The target was the bacterial ATP synthase epsilon chain.

Target sequence: MTKSLFFNFIISSITMHFTLVSISRKALEFTDIEWVTIPTRDGEITILLNHEPLITALVPGILIVRADSKDTSYAIGGGVAEITAENVIVTADMVEDGTSLDIDAIRAKKEEAQKLLEEYKNRGESMDMETYVELEQQFLKESAKEQLSIG

Starting minibinder sequence: MIIFDEDFEKMSIEELKKGIRNQIRKFIKLYKNGDDNDEDRIKAFKKLIIFAKYYVKKLKKEKK

Predicted complex (target, then binder):
Amino acid sequence: MTKSLFFNFIISSITMHFTLVSISRKALEFTDIEWVTIPTRDGEITILLNHEPLITALVPGILIVRADSKDTSYAIGGGVAEITAENVIVTADMVEDGTSLDIDAIRAKKEEAQKLLEEYKNRGESMDMETYVELEQQFLKESAKEQLSIG
Amino acid sequence: MIIFDEDFEKMSIEELKKGIRNQIRKFIKLYKNGDDNDEDRIKAFKKLIIFAKYYVKKLKKEKK
């Protein structure tokens, strides 16, 4: 038996685990994934086996996980990811898988949030920063759900 | 209103990173134990986000 064959067997026995949990009690665990792509403030990051340890903040957007040569997409809210060599743990305030999304309702909510943000800007009154952040987060979450529904 | 004891602005990068790890594990533990107390899960998540906010802020300062 060659060292190359033995080395490949050991590598194929090492798996990367992925855990995705949300406040809304939706939780997903994958015991063996090829990679996961997460939305961060600085852009999309793809995590593979033996990635350098990393803790990063997440923005609302699309998370993509590849397992068994199949890509699965989720719309997630803001949160935090902890990455180690063999584990990715994502905690988010929302997780949606697209199975029951109403595109017309999503677009209406997205447009409403955008309208409220524009009305606040146009009034010239100081907006409570907490309210502005909540509206912007809602807009980004609905945008992620819309993107999930299209694709 | 949720008020936390920690002075996040004064924490080091390592203290903030440790806080994030601790809150992630606390959040998952509350979920896995089937605890019906949504308030505890929400509190753990909110604290995690604050830790992460200060961690990212301090990382940007330290790297520039």

All structures and binding effects described here were computed, not measured.

## Mutant 1: position 41

In brief, the prediction for isoleucine in place of Arg41, in the binder's second helix, was far worse. The arginine had rested against target Arg25 despite their shared positive charge. Removing that apparent repulsion left a binder that could not be placed reliably on the target, suggesting that arginine's reach or polar tip outweighed the charge penalty. The starting design remained the parent.

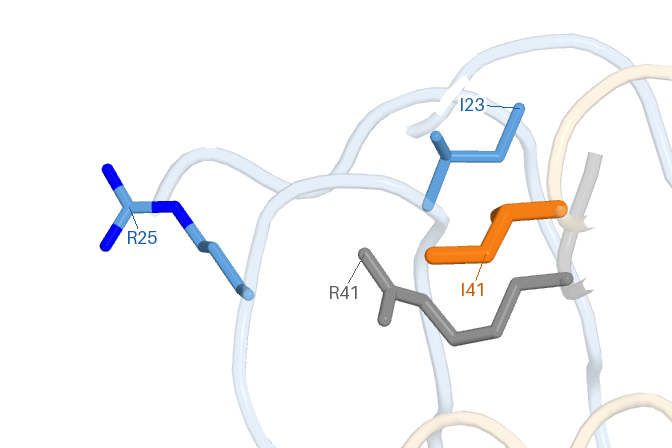
Isoleucine (orange) in place of binder Arg41 (gray), with target Ile23 and Arg25 in blue. In every panel, a dashed line is a polar contact in that particular model; the text goes by what most predictions agree on, which may be fewer bonds.

## Mutant 2: positions 10, 21, 34 and 56

With alanine in place of Lys10, lysine in place of Arg21, asparagine in place of Gly34 and leucine in place of Val56, the binder was predicted to bind more readily. In its loops, position 10 made no lasting target contact before or after, whereas Asn34 added a hydrogen bond to target Arg25. In the second helix, the longer Leu56 settled against target Ala57, which valine had only grazed. Lys21, in the first helix, kept arginine's contact with target Glu82 but lost Ile55.

Elsewhere, binder Tyr31 gained contact with target Val21 and Lys26, and binder Asp38 lost its salt bridge to target Arg25. No single swap could be credited, and all four passed into the new parent.

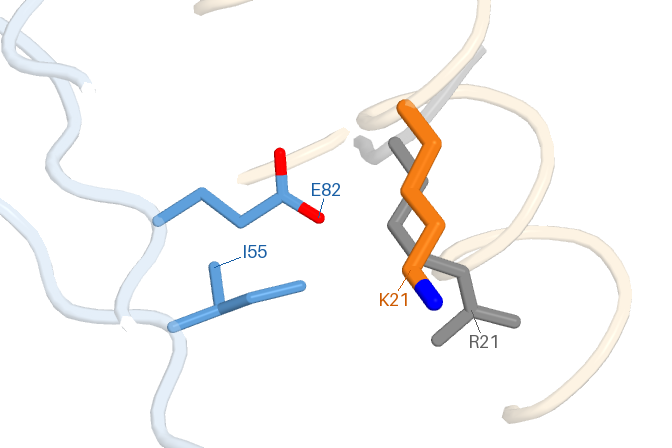
Lysine in place of binder Arg21, with target Ile55 and Glu82.

## Mutant 3: position 41

With isoleucine in place of Arg41 in the new parent, predicted binding went down. The shorter, branched side chain only brushed target Ile23 and Arg25, where arginine had packed against Arg25. Binder Asp38 regained its salt bridge to that target residue, apparently without making up the loss. The parent was kept.

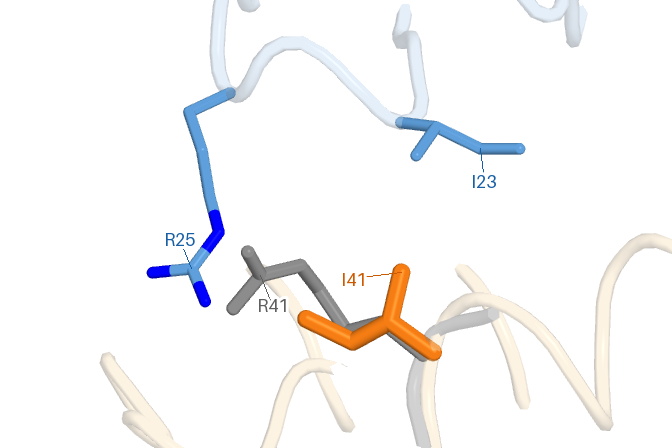
Isoleucine in place of binder Arg41, with target Ile23 and Arg25.

## Mutant 4: position 20

In a word, the prediction for alanine in place of Ile20 was better. This first-helix residue went from packing against target Ile55 to scarcely reaching it, while binder Lys21 gained contact with Ile55. Binder Tyr31 lost a hydrogen bond to the backbone of target Ala27. The smaller side chain may have let the helix sit more comfortably, and this mutant became the parent.

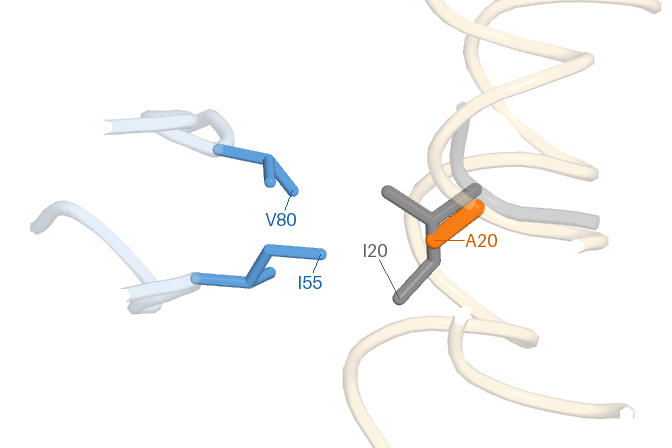
Alanine in place of binder Ile20, with target Ile55 and Val80.

## Mutant 5: position 38

Given glutamine in place of Asp38, the binder was expected to bind about as before. In the parent, this second-helix aspartate had no consistent target partner, and the longer, uncharged glutamine merely skimmed target Ile23. The negative charge appeared dispensable, but the swap was not adopted.

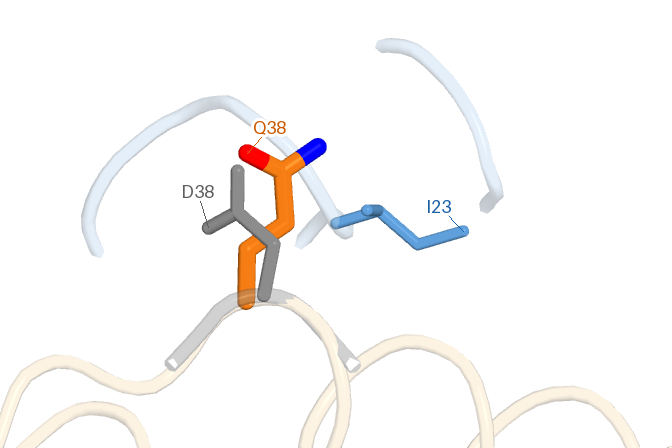
Glutamine in place of binder Asp38, with target Ile23.

## Mutant 6: position 41

With phenylalanine in place of Arg41, predicted binding fell steeply. The parent's arginine had donated a hydrogen bond to the backbone of target Ile23, which a phenyl ring cannot do, and the mutant yielded no dependable complex. Hydrophobic bulk seemed a poor substitute for a long, flexible, polar side chain, and the parent stood.

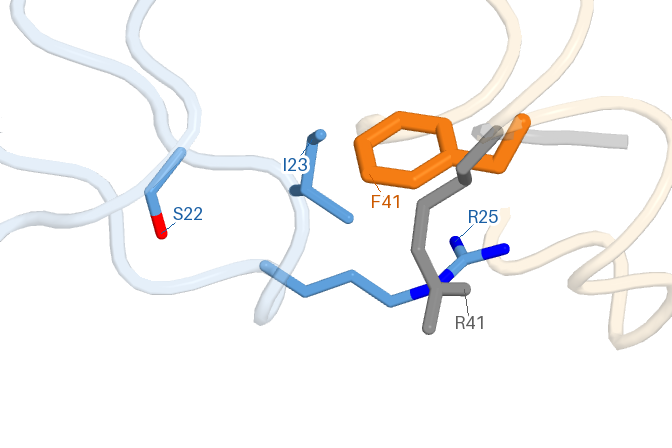
Phenylalanine in place of binder Arg41, with target Ser22, Ile23 and Arg25.

## Mutant 7: position 60

In a word, the computed effect of arginine in place of Lys60 was neutral. The lysine, late in the second helix, had made no stable target contact. Its replacement came near the similarly charged target Arg41, and binder Tyr31 lost contact with target Lys26. Neither change appeared to matter much, and Lys60 was retained.

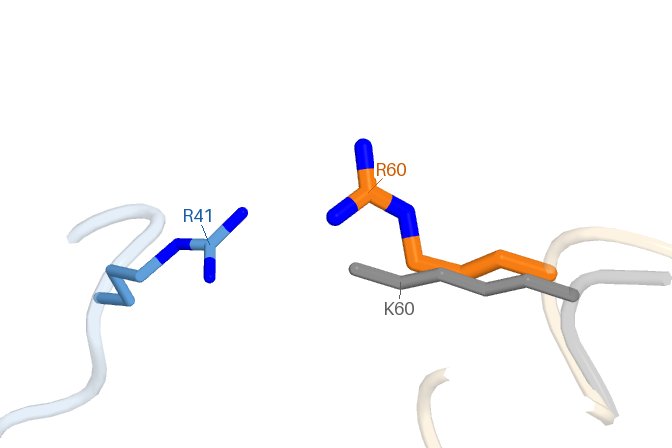
Arginine in place of binder Lys60, with target Arg41.

## Mutant 8: positions 31, 32, 45 and 52

Carrying tryptophan in place of Tyr31, asparagine in place of Lys32, glutamine in place of Phe45 and tryptophan in place of Ala52, the binder was predicted to bind far less readily. In the parent's first helix, Tyr31 had lain against target Val21, Arg25 and Lys26, and Lys32 had formed a salt bridge with target Glu29. In the second, Phe45 had covered target Ile23, Gly79, Thr91, Ala92 and Asp93, and Ala52 had met target Val80.

No trustworthy bound arrangement emerged. Lost aromatic packing, a lost charge pair and crowding by the tryptophans were all plausible causes that could not be separated. The mutant was discarded.

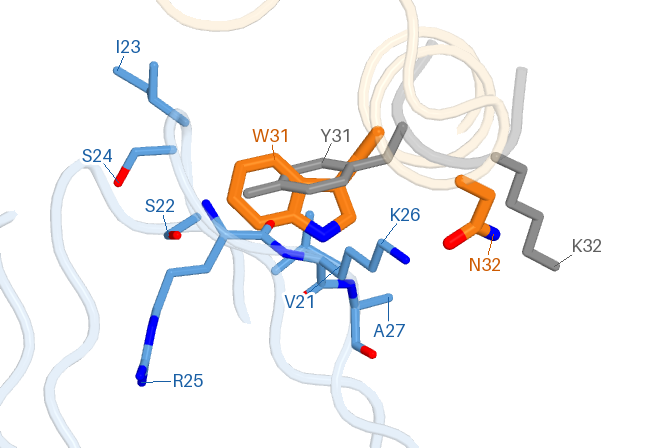
Tryptophan in place of binder Tyr31 and asparagine in place of Lys32, overlaid on the parent's pose, with target Val21 through Ala27.

## Mutant 9: positions 21, 31, 41 and 48

With arginine in place of Lys21, histidine in place of Tyr31, leucine in place of Arg41 and tryptophan in place of Leu48, modelled binding dropped sharply. The mutant's position on the target was unresolved. In the parent, Lys21 had contacted target Ile55 and Glu82, and Leu48 had fitted against target Val80 and Thr91. Binder Tyr31 and Arg41 had hydrogen-bonded to the target backbone at Arg25 and Ile23, respectively. The outcome matched the earlier hydrophobic swaps at position 41, although the other changes could have contributed. None was kept.

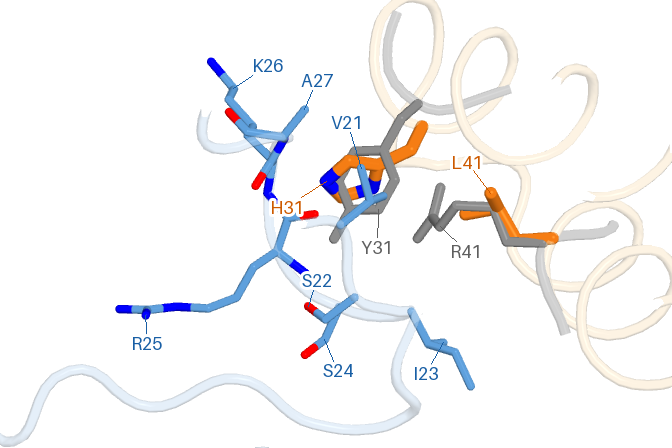
Histidine in place of binder Tyr31 and leucine in place of Arg41, overlaid on the parent's pose, with target Val21 through Ala27.

## Mutant 10: positions 24, 25, 27 and 31

The prediction for lysine in place of Ile24, lysine in place of Arg25, tyrosine in place of Phe27 and glutamate in place of Tyr31 was, in short, far worse. All lay in the binder's first helix. Ile24 had packed against target Glu82 and Ile89, and binder Arg25 had paired with that glutamate. Phe27 had covered target Val21, Ser22, Ile23 and Thr91, with Tyr31 also meeting Val21.

The mutant could not be positioned with confidence, perhaps because charged and polar groups are costly to bury against a largely nonpolar surface. The parent was unchanged.

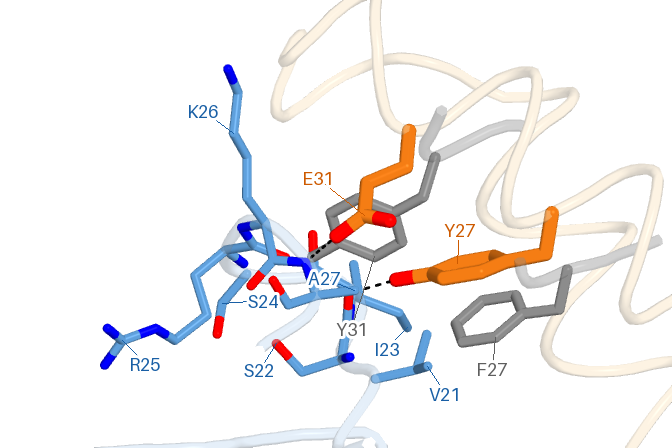
Glutamate in place of binder Tyr31 and tyrosine in place of Phe27, with target Val21 through Ala27.

## Mutant 11: position 31

With phenylalanine in place of Tyr31, the binder was predicted to bind much as before. Removing the hydroxyl removed the hydrogen bond to the backbone of target Arg25. The ring still lay against target Val21 and Arg25, and exchanged Lys26 for Ser22. The hydroxyl therefore seemed to contribute little, and the swap was not carried forward.

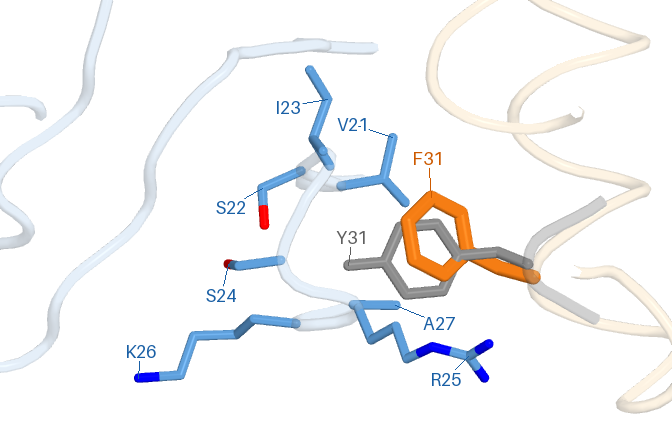
Phenylalanine in place of binder Tyr31, with target Val21 through Ala27.

## Mutant 12: position 20

With threonine in place of Ala20, computed binding stayed roughly level. Threonine restored packing against target Ile55, and binder Tyr31 gained a hydrogen bond to the backbone of target Ile23. In the binder's second helix, however, Phe45 lost target Gly79 and Leu48 lost target Val80. These gains and losses may have cancelled, and Ala20 stayed.

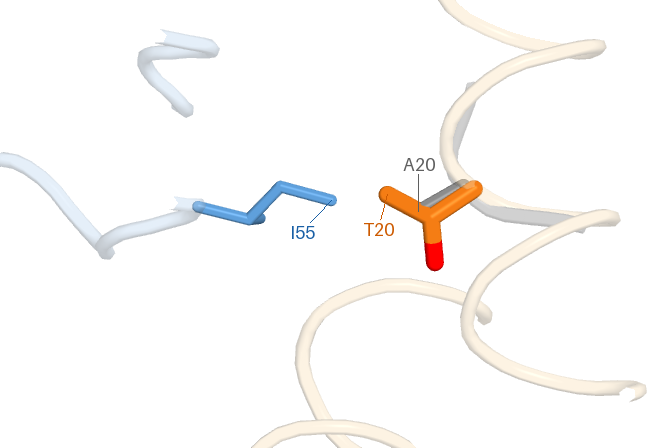
Threonine in place of binder Ala20, with target Ile55.

## Mutant 13: position 31

Summed up in a word, the prediction for valine in place of Tyr31 was better. Valine kept the packing against target Val21 and Arg25 but gave up Lys26. Whereas tyrosine had hydrogen-bonded to the backbone of target Arg25, valine bonded to that residue through its own backbone. Binder Ile28 also gained contact with target Val21, suggesting that a compact hydrophobic side chain let the first helix fit more closely. This mutant became the parent.

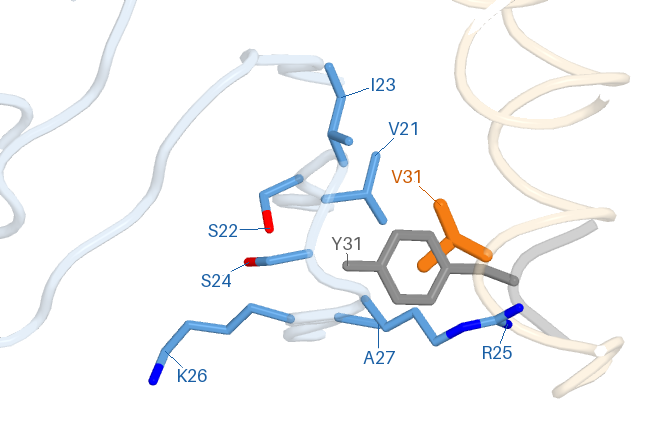
Valine in place of binder Tyr31, with target Val21 through Ala27.

## Mutant 14: positions 24, 41, 45 and 56

Given lysine in place of Ile24, leucine in place of Arg41, methionine in place of Phe45 and serine in place of Leu56, the binder was expected to bind far less readily. Lys24 preserved isoleucine's contacts and formed a salt bridge with target Glu82, but binder Arg25 lost its own. Leu41 still met target Arg25 but lost both packing and hydrogen bonding with Ile23. Met45 no longer reached target Gly79 or Asp93, and Ser56 traded packing against target Thr56 and Ala57 for a hydrogen bond to the Ile55 backbone.

Gains elsewhere, including a salt bridge from binder Lys60 to target Asp42, apparently did not offset these losses. No one swap could be blamed, and all were dropped.

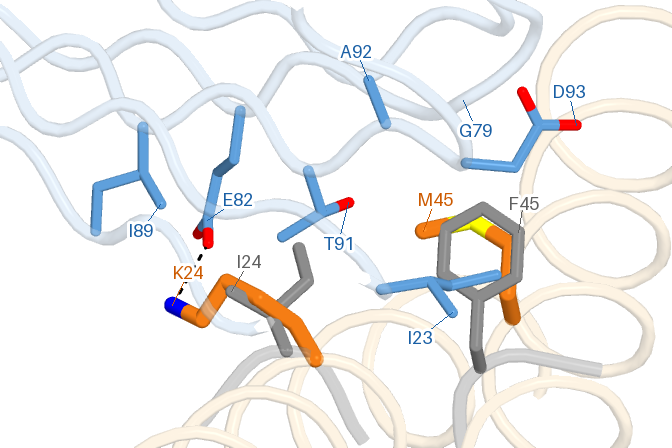
Methionine in place of binder Phe45 and lysine in place of Ile24, with target Ile23, Gly79, Glu82, Ile89 and Thr91 through Asp93.

## Mutant 15: position 2

With aspartate in place of Ile2, predicted binding stayed put. Neither residue engaged the target steadily from the binder's N-terminal loop, which probably explained why the added charge mattered so little. The parent was retained.

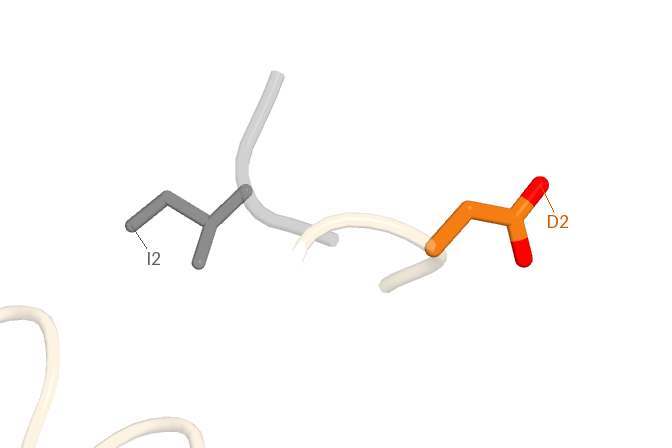
Aspartate in place of binder Ile2, with the parent overlaid on the mutant's pose and no target residue near enough to draw.

## Mutant 16: positions 30, 31, 34 and 36

The computed outcome for tryptophan in place of Leu30, aspartate in place of Val31, aspartate in place of Asn34 and histidine in place of Asp36 was, briefly put, far worse. These positions ended the binder's first helix and ran into the following loop. Leu30 and Val31 had held target Arg25 through their backbones, while Asn34 and Asp36 had lightly touched it.

Afterwards, Trp30 and His36 had no persistent partner and Asp34 only grazed target Lys26. Asp31 shifted to target Lys26 and Ala27, bonding to the latter's backbone. Despite some gains elsewhere, binder Phe27 lost target Ser22 and Ile23, and binder Ile24 lost target Glu82. The new acids thus failed to pair with target Arg25, and the swaps together seemed to unseat the helix. The parent stood.

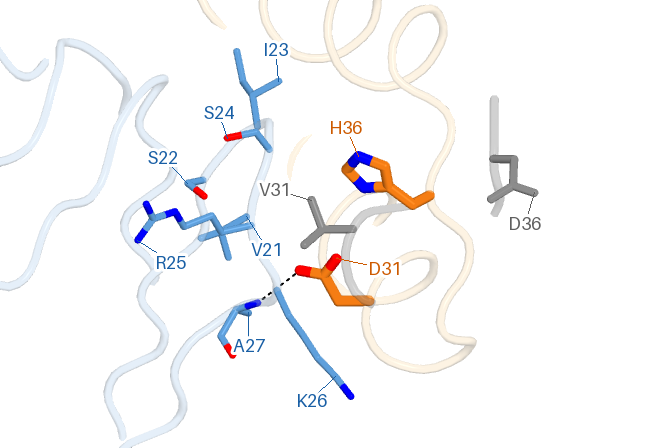
Aspartate in place of binder Val31 and histidine in place of Asp36, with target Val21 through Ala27.

## Mutant 17: position 28

With valine in place of Ile28, the binder was predicted to bind about as readily as before. The first-helix isoleucine had packed against target Val21 and Ile89, which the shorter valine hardly reached. The contacts did not explain why this cost so little. Ile28 was kept.

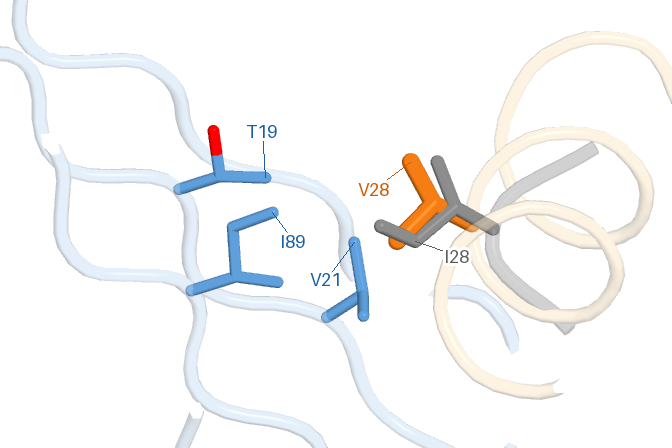
Valine in place of binder Ile28, with target Thr19, Val21 and Ile89.

## Mutant 18: position 25

With tyrosine in place of binder Arg25, modelled binding held about steady. This first-helix position lost its salt bridge to target Glu82, and the ring leaned on target Ile89 instead. Binder Lys21 took over the pairing with Glu82, which may have compensated. The swap was not adopted.

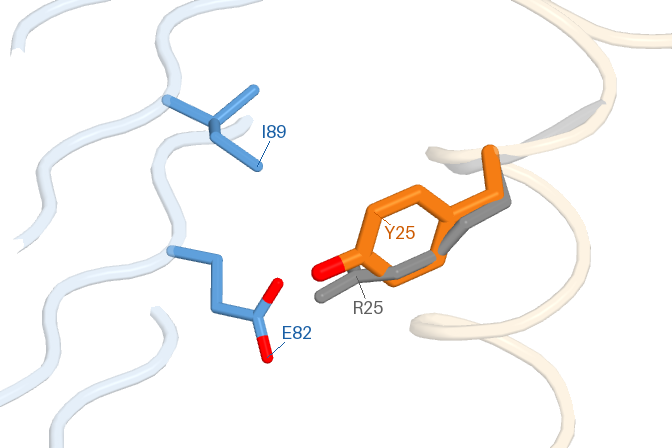
Tyrosine in place of binder Arg25, with target Glu82 and Ile89.

## Mutant 19: position 35

In a word, the predicted effect of proline in place of Asp35 was neutral. Both residues hydrogen-bonded to target Arg25 through the backbone of the loop between the binder's helices. Proline retains the backbone carbonyl, so the bond presumably did not depend on the side chain. The parent was kept.

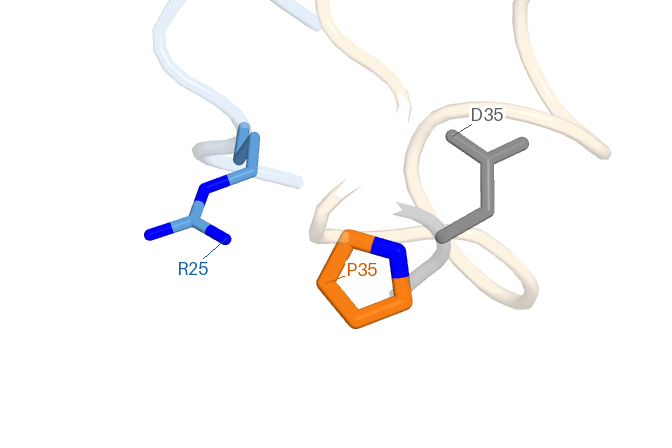
Proline in place of binder Asp35, with target Arg25.

## The final design

Mutant 13 was the best design overall, with a confidently modelled interface and far better predicted binding than the start. It carried alanine in place of Lys10, alanine in place of Ile20, lysine in place of Arg21, valine in place of Tyr31, asparagine in place of Gly34 and leucine in place of Val56.

Final sequence: MIIFDEDFEAMSIEELKKGAKNQIRKFIKLVKNNDDNDEDRIKAFKKLIIFAKYYLKKLKKEKK

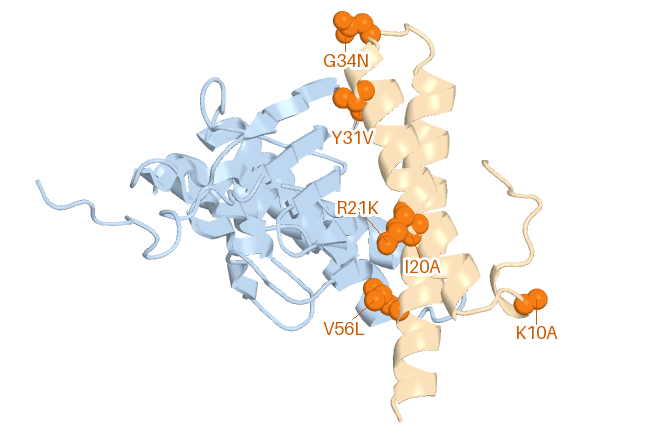
The final complex, with the target in pale blue, the binder in pale orange and side chains that differ from the start as orange spheres.

## What the predictions favored

The predictions favored two helices presenting mostly hydrophobic side chains to the target's strands. On the first, Ile24, Phe27, Ile28 and Val31 covered target Val21, Ile23, Ile89 and Thr91. On the second, Phe45 spanned target Ile23, Gly79 and Thr91 through Asp93, while Leu48 and Ala52 met target Val80, and Tyr55 and Leu56 met target Ile55 through Ala57. Most of these roles were inferred from contacts and combined swaps.

Single swaps gave firmer guidance. Binder position 41 favored arginine, even beside the positive target Arg25. Position 31 favored compact valine over tyrosine or phenylalanine, and position 20 favored a side chain smaller than isoleucine. The best model also held target Arg25 through the backbones of binder residues 30, 31 and 35, and set positive side chains opposite target Glu29 and Glu82, although binder Arg25 was replaceable when Lys21 took over. Binder positions 2, 28, 35, 38 and 60 tolerated the swaps tried.

The predictions argued most clearly against hydrophobic replacements for binder Arg41. With less certainty, because the swaps came in groups, they also disfavored charges at binder positions 24 and 31, tryptophan at 48 or 52, and loss of the aromatic ring at 45.